Nanobody mutations against a Paenibacillus kinase

The target was a kinase from Paenibacillus, possibly a single domain of it: MNDTFEVGSLVMAEYKTGIYTGEVVEHSPSGKLAVKILAVVKHPTQGDLHHPMDPDVPFFHQRRALAYQEIALMPRHTIKPFSGSVQDYRASLEKSLQAEMNKLRQTVQWAERSLQELEQLQKDYAVLK

The starting nanobody, numbered sequentially along its chain, was: QVQLVESGGGVVQPGRSLRLSCAASGFTFRYYEMGWYRQAPGKQRELVASIYSGGGYANYADSVKGRFTISRDNSKNTMYLQMNSLKPEDTAVYYCATDPGGDPDDVDYWGQGTQVTVSS

Backbone model:
């Protein structure tokens, strides 16, 4: 499929785990597309992307969402056409941040519950031998 | 052709300051997240600081938080690293890089590096 994404096109694109709606403003010589950010669909993931779930890394990257009308280079393969209505930037930022925070809270709750079960099993195993 | 040229390195005593500059050409600087890496002898190159394309938002390795400040001036195609309270452990070749991702293999373009030596 020959999707060229003309300048001015509305797209959905990914930048370092964050997902955005934006407008194509330039094709770079490298084949990446410069995209002007209009809204945040998914807030980026925190930490070292090469060591997922590892809190003990030398550089724990704090990744803010790209700002309104910030221009960033998006890899061509992450870009998809967008035909919906563009959400208000501030509203989309707040919603996407809350969704990411809630996802993390769920993970913490799961981990704590799982640990409780293992602590009980540790007691159970102590009677083996 | 892309060029990244670092300057401002040198030999200083512990506790002193240095300011590094990275002059960029051959690409649209304001579109790139930029970063500083460093490599001490016998060690892997590590990300020290990064700054988003629009400026004003930065990240730092734990070892330099509170001491180093990254900045950029998109009108001059230049990135800076202010290094305060330097320690012998900061001794390394410092490189500017485009689009840092933590893994040095993800960097598109590197500068040639500038030596920083902190010794008494």
């Amino acid at each position: 499929m020959n999707d060229t994404f003309e300048v001015g096109s509305l797209v959905m694109a990914e930048y370092k785990t964050g997902i955005y709606t934006g407008e194509v403003v330039e094709h770079s010589p490298s084949g990446k597309l410069a995209v002007k950010i209009l809204a945040v669909v998914k807030h980026p993931t925190q930490g070292d992307l090469h060591h997922p779930m590892d809190p003990d890394v030398p550089f724990f990257h704090q990744r803010r969402a790209l700002a309104y009308q910030e221009i960033a280079l998006m890899p061509r393969h992450t870009i998809k056409p967008f035909s919906g209505s563009v959400q208000d930037y501030r509203a989309s930022l707040e919603k996407s941040l809350q969704a990411e925070m809630n996802k993390l809270r769920q993970t913490v709750q799961w981990a704590e519950r799982s640990l409780q079960e293992l602590e009980q099993l540790q007691k159970d195993y102590a009677v083996l031998k | 052709q892309v060029q990244l040229v670092e300057s401002g390195g040198g030999v200083v005593q512990p506790g002193r300051s240095l300011r590094l500059s990275c002059a960029a050409s051959g690409f649209t600087f304001r579109y790139y997240e930029m970063g500083w890496y460093r490599q001490a002898p016998g060690k892997q190159r590590e990300l020290v600081a990064s700054i988003y394309s629009g400026g004003g938002y930065a990240n730092y390795a734990d070892s330099v938080k509170g001491r180093f400040t990254i900045s950029r001036d998109n009108s001059k195609n230049t990135m800076y690293l202010q290094m305060n309270s330097l320690k012998p452990e900061d001794t390394a070749v410092y490189y500017c890089a485009t689009d840092p991702g933590g893994d040095p293999d993800d960097v598109d373009y590197w500068g040639q590096g500038t030596q920083v030596t902190v010794s008494s």

All structures and binding effects here are computed predictions that only experiments could confirm.

The first variant, P100→N in the nanobody's CDR3, was predicted to be harmful. The proline's backbone had hydrogen-bonded to target K16, whereas asparagine only grazed target K16 and K32. Binder D99 also traded its bond to target Y15 for one to K16. Proline's rigidity may have held this loop in a useful shape, and the starting design remained the current lead.

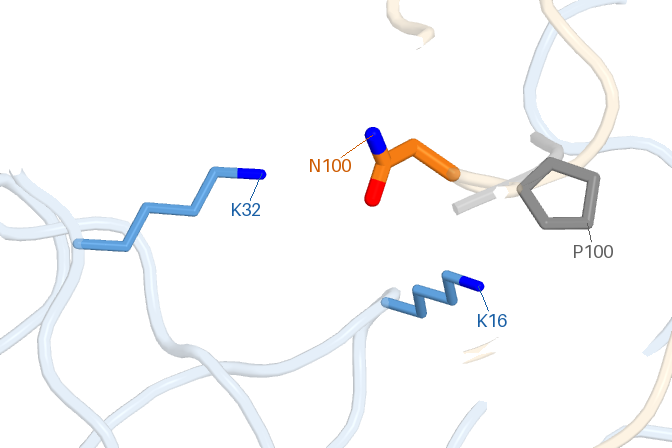
Binder P100→N near target K16 and K32, with the old side chain gray, the new one orange and target residues blue. The close-ups each come from a single predicted structure, whose polar contacts are dashed; the text counts only contacts that most of the models share.

S53→N + D99→Q, in CDR2 and CDR3, was predicted to be harmless but no improvement, so it was not kept. Asparagine, like serine, hydrogen-bonded to target E70 and the backbone of I71. Glutamine kept the bond to target Y15 but, being neutral, lost the salt bridge to K16.

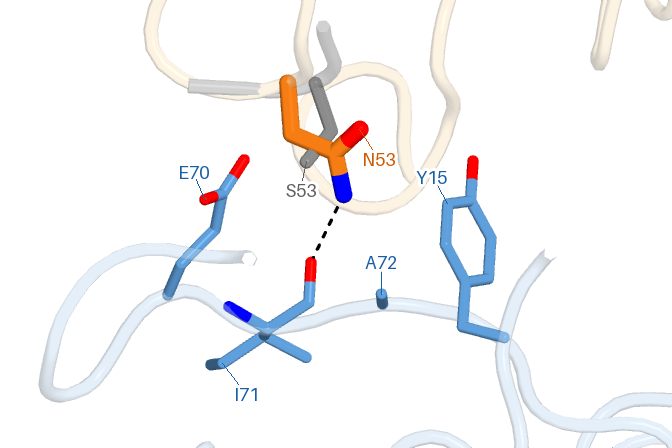
Binder S53→N beside target Y15, E70, I71 and A72.

Next came S53→Y + G101→H, which was predicted to be harmful and was dropped. Tyrosine bonded to target Y15 and lay against Y15, L66, E70 and A72, but gave up serine's hydrogen bonds. In CDR3, histidine met target K16, where glycine had only brushed H50. The added bulk may have been a poor exchange for well-placed polar bonds.

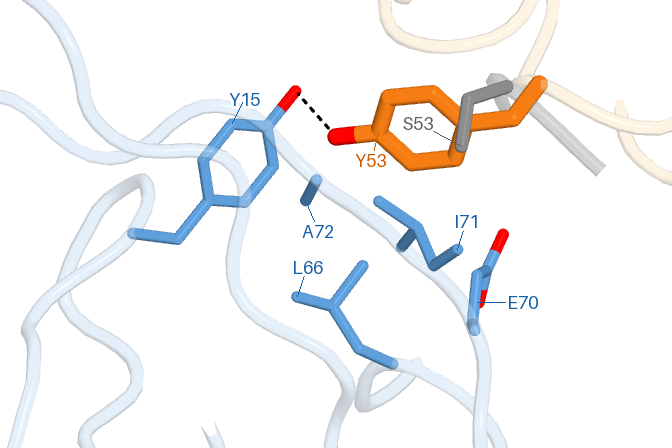
Binder S53→Y among target Y15, L66, E70, I71 and A72.

In CDR1, Y31→I was predicted to be harmful. The tyrosine had rested against target E26, A34, I71 and L73 while hydrogen-bonding to E26. Isoleucine reached only I71 and L73, apparently too short to cover this hydrophobic patch and its polar edge. Tyrosine stayed.

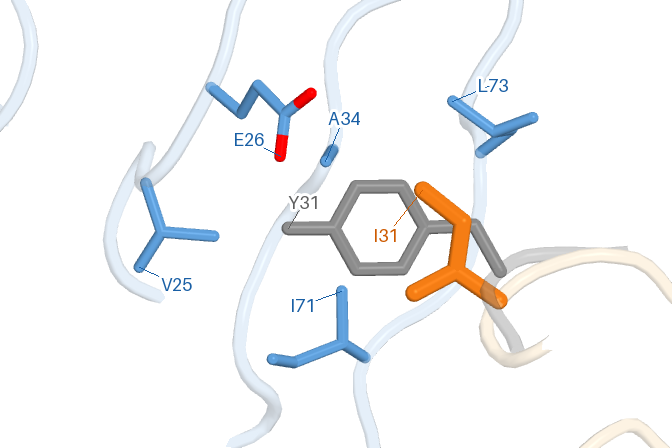
Binder Y31→I facing target E26, A34, I71 and L73.

The prediction for Y31→M was also harmful. Methionine touched the same target residues as tyrosine but could not donate a hydrogen bond to E26, and binder D99 lost its bond to target Y15. Covering the patch seemed insufficient without the hydroxyl or the flat ring, and the current lead stood.

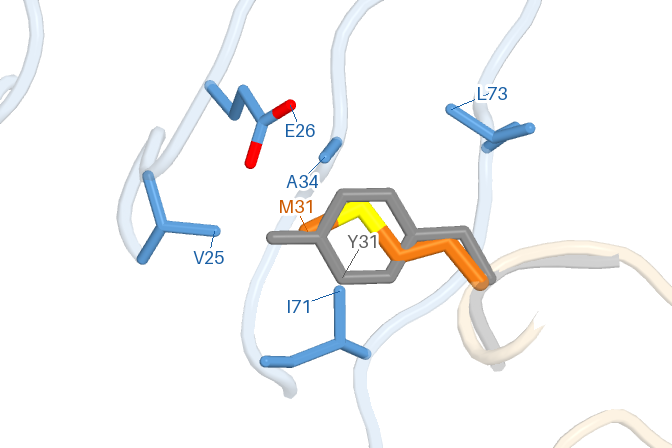
Binder Y31→M facing target E26, A34, I71 and L73.

G54→S + D108→E was predicted to be helpful and became the current lead. In CDR2, glycine had scarcely reached target E70, while serine lay against it and hydrogen-bonded through both backbone and side chain. In CDR3, the longer acid preserved the salt bridge to target K32. Bonds to target Y15, P58 and H61 disappeared elsewhere. The E70 contacts offered a plausible explanation, although either mutation could have contributed.

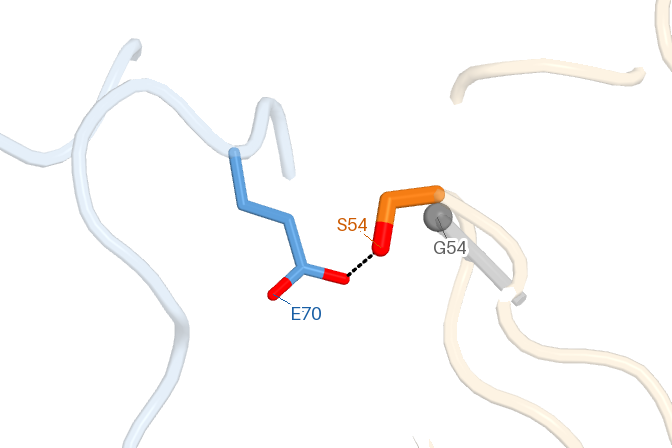
Binder G54→S next to target E70.

On that background, G56→D + G102→A was predicted to be helpful, and both mutations were carried forward. In CDR2, aspartate replaced glycine's backbone hydrogen bond to target R64 with a salt bridge. In CDR3, alanine touched target D48, where glycine had no lasting partner. Binder S54 shifted its side-chain bond from target E70 to R64, and the bonds to target P58 and H61 returned. Charge pairing may have helped, but was not tested alone.

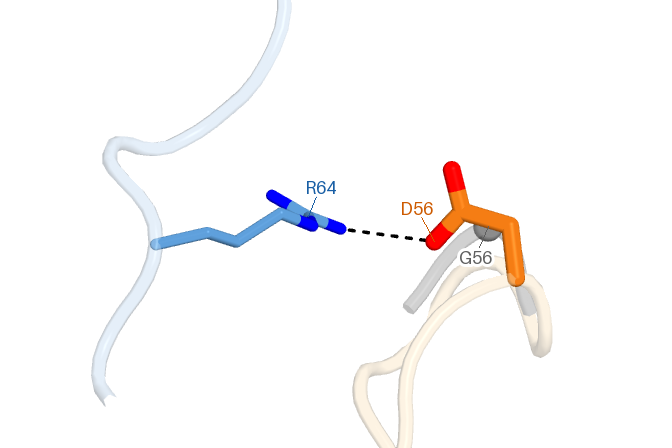
Binder G56→D next to target R64.

Y32→F + S54→G came out as harmful in the prediction and was set aside. Phenylalanine preserved tyrosine's CDR1 contact with target L73, while glycine lost serine's bond to target R64 and found no replacement. That pointed toward position 54, without excluding a role for the missing tyrosine hydroxyl.

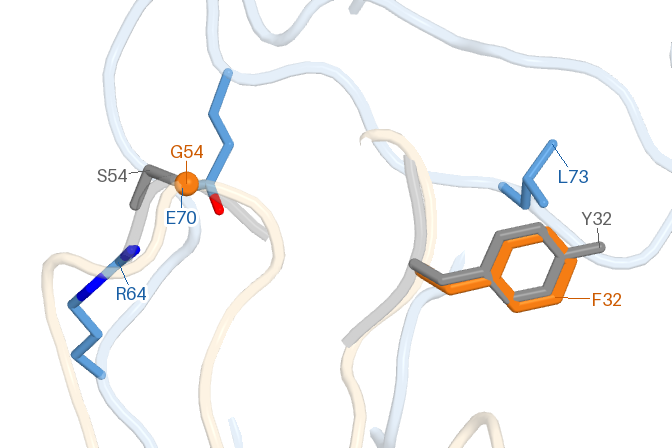
Binder Y32→F + S54→G with target R64, E70 and L73.

D56→G + P100→D was predicted to be harmful, leaving the current lead in place. Glycine fell back from the salt bridge with target R64 to a backbone hydrogen bond. Aspartate at 100 lost proline's backbone bond to target K16 and hardly met that lysine, despite their opposite charges. Either loss could have mattered.

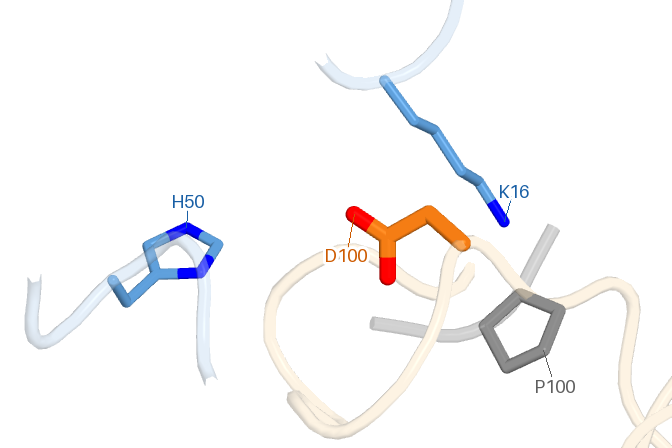
Binder P100→D near target K16 and H50.

S53→Y + D106→Y was predicted to be very harmful and was discarded. Tyrosine at 53 again exchanged serine's bonds to target E70 and I71 for a bond to Y15 and broader packing, and binder E33 lost its own bond to target Y15. In CDR3, tyrosine at 106 touched target H50 without aspartate's hydrogen bond. Large rings seemed ill suited to one or both sites.

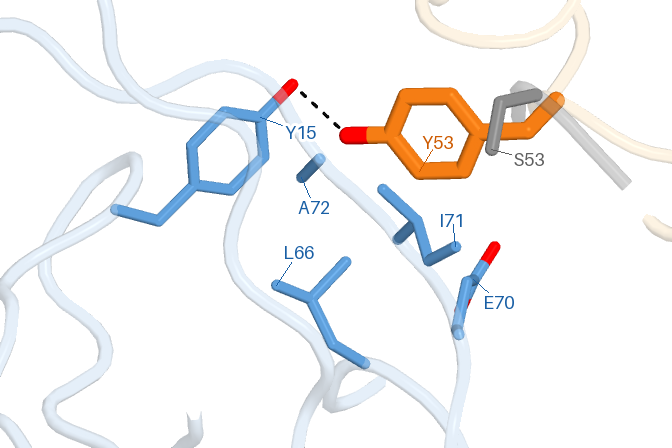
Binder S53→Y among target Y15, L66, E70, I71 and A72.

For Y31→I + D99→N, the predicted effect was harmful, and neither mutation was kept. Isoleucine again lost target E26 and A34. In the current lead, binder D99 formed a salt bridge with target K32, which asparagine replaced with a hydrogen bond to K16. Bonds to target P58, H61 and R64 also lapsed. Since isoleucine had already fared poorly alone, asparagine's share was unclear.

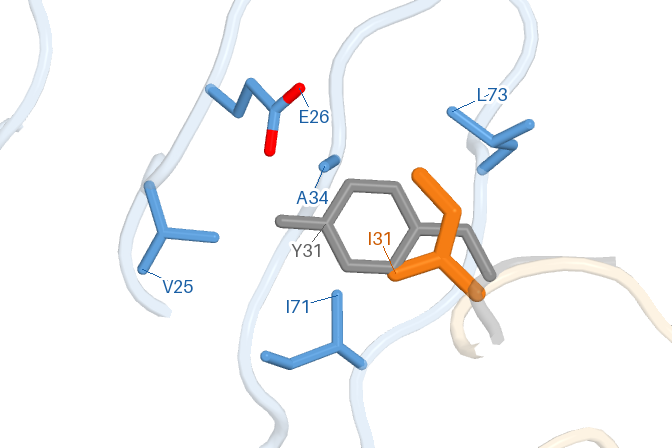
Binder Y31→I beside target E26, A34, I71 and L73.

T28→N + Y52→E was predicted to be strongly harmful and was not adopted. In CDR1, asparagine bonded to target E26, which threonine had only skimmed. In CDR2, tyrosine had lain against target R64 and L66 and bonded to the R64 backbone. Glutamate formed a salt bridge with R64 but lost that backbone bond and L66, while other binder residues lost bonds to target Y15 and I71. Complementary charge apparently could not replace the ring's fit.

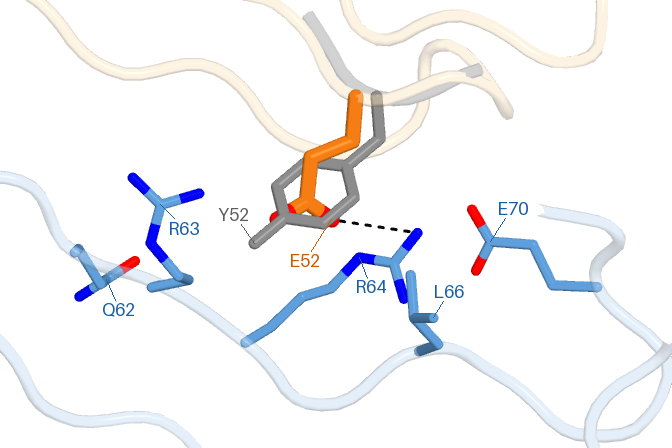
Binder Y52→E near target R63, R64 and L66.

Y52→Q alone was likewise predicted to be very harmful, so tyrosine remained. Glutamine touched and hydrogen-bonded to target R64, but missed L66 and the backbone bond, and binder S54 lost its bond to R64. Because glutamine is neutral, this suggested that the problem shared with glutamate was the loss of tyrosine's shape and reach.

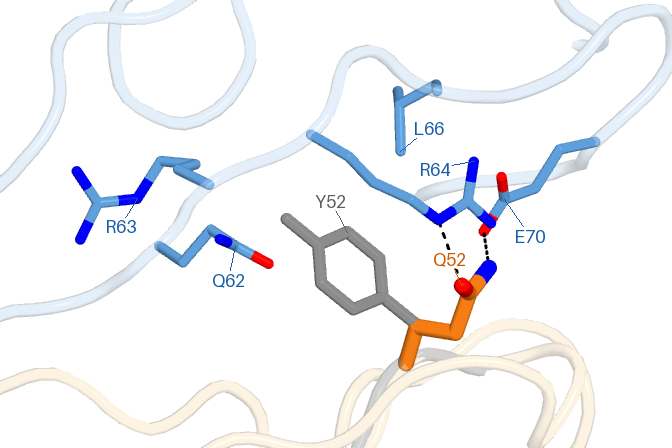
Binder Y52→Q near target R63, R64 and L66.

In CDR3, D103→S was predicted to be harmless, with no gain to displace the current lead. Serine rested against target H50 as aspartate had, suggesting that this contact did not need a negative charge.

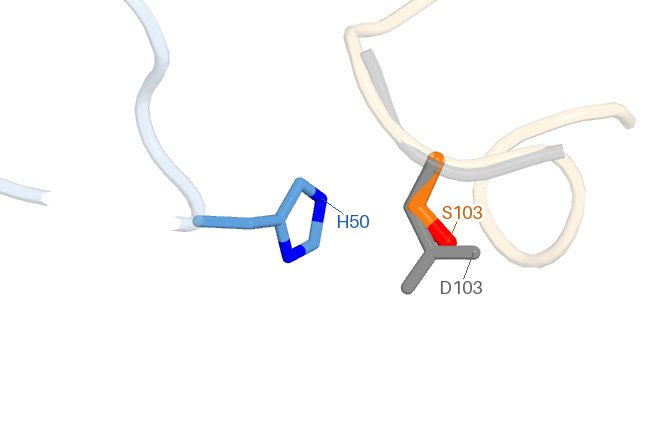
Binder D103→S beside target H50.

T28→D + D106→N was predicted to be harmful and went no further. Aspartate at 28 turned a glancing contact with target E26 into a close approach of like charges. Asparagine at 106 lost both the hydrogen bond and the packing with target H50. Repulsion, the lost contact or both may have outweighed new contacts with target R63 elsewhere.

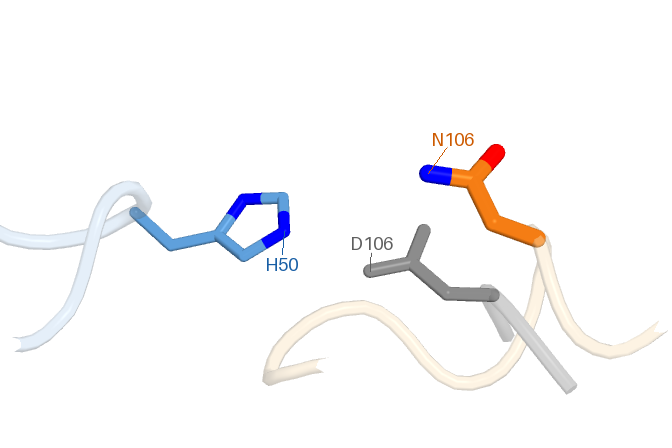
Binder D106→N beside target H50.

In CDR2, S54→R was predicted to be helpful and became the current lead. Serine had bonded to target R64, whereas arginine reached the backbone of target Y68 and lay along E70. A long, positive side chain plausibly suited that acidic neighbor. The gain came even though binder S53 lost its bond to target I71 and binder Y57 let go of target Q62.

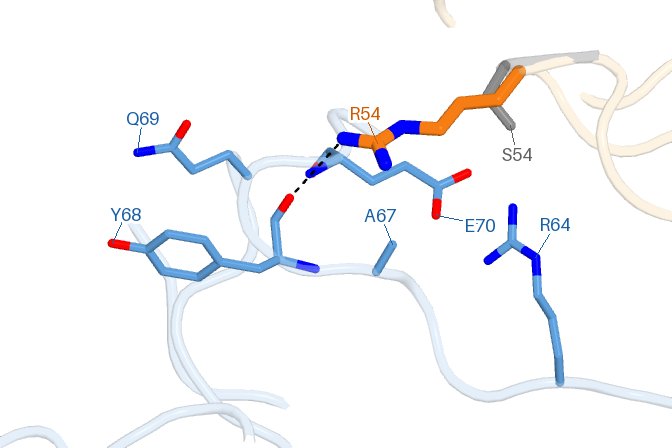
Binder S54→R with target R64, Y68 and E70.

In CDR1, E33→D was predicted to be harmful and was rejected. The shorter acid kept glutamate's hydrogen bond to target Y15 and salt bridge to K16, so its own contacts did not explain the result. Binder P100 did lose its backbone bond to target K16, perhaps because the lysine shifted.

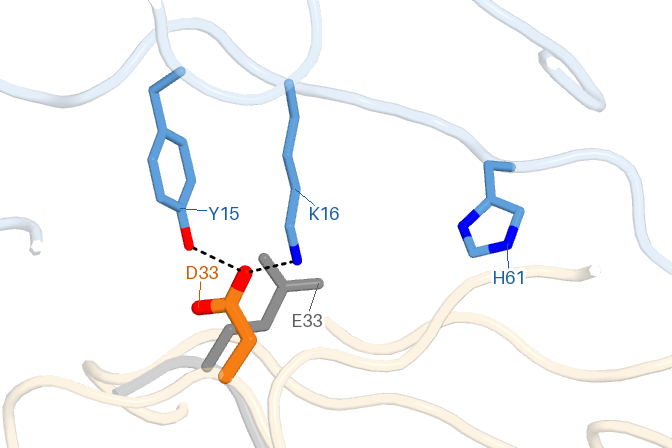
Binder E33→D near target Y15, K16 and H61.

The best design overall carried G54→R + G56→D + G102→A + D108→E, with position 54 having passed through serine. It was predicted to bind far better than the start, with a confidently modelled interface, and its sequence was: QVQLVESGGGVVQPGRSLRLSCAASGFTFRYYEMGWYRQAPGKQRELVASIYSRGDYANYADSVKGRFTISRDNSKNTMYLQMNSLKPEDTAVYYCATDPGADPDDVEYWGQGTQVTVSS

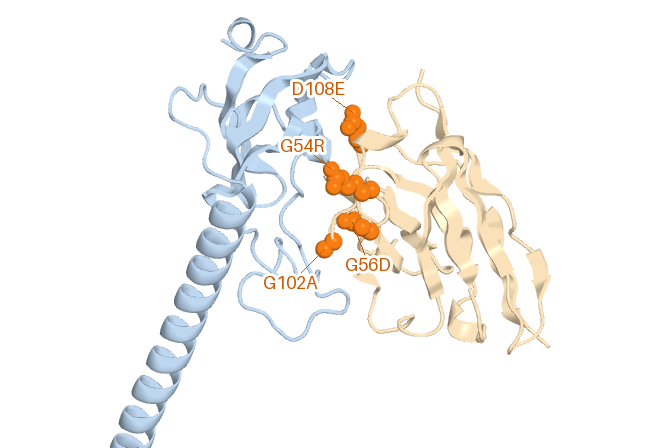
The final complex, with the target pale blue, the binder pale orange and side chains that differ from the start as orange spheres.

Against this target, the predictions favored tyrosines at binder positions 31 and 52, the first spanning target E26, A34, I71 and L73 and the second fitting against target R64. In CDR2 they also favored a small polar residue at 53, arginine at 54 reaching target Y68 and E70, and aspartate at 56 opposite target R64. Binder E33 and P100 were preferred beside target K16, as was binder D106 beside target H50. Acids at binder 99 and 108 faced target K32, while position 103 tolerated serine. The evidence for positions 53, 56, 99, 102, 106 and 108 came only from paired mutations and was less certain.

The predictions disfavored the nonaromatic replacements tried at 31 and 52, a shorter acid at 33 and the loss of proline at 100. Variants with tyrosine at 53 or 106, or an acid at 28 beside target E26, also fared poorly. Overall, they favored keeping the binder's tyrosine anchors while giving selected loop glycines side chains that complemented the nearby target surface.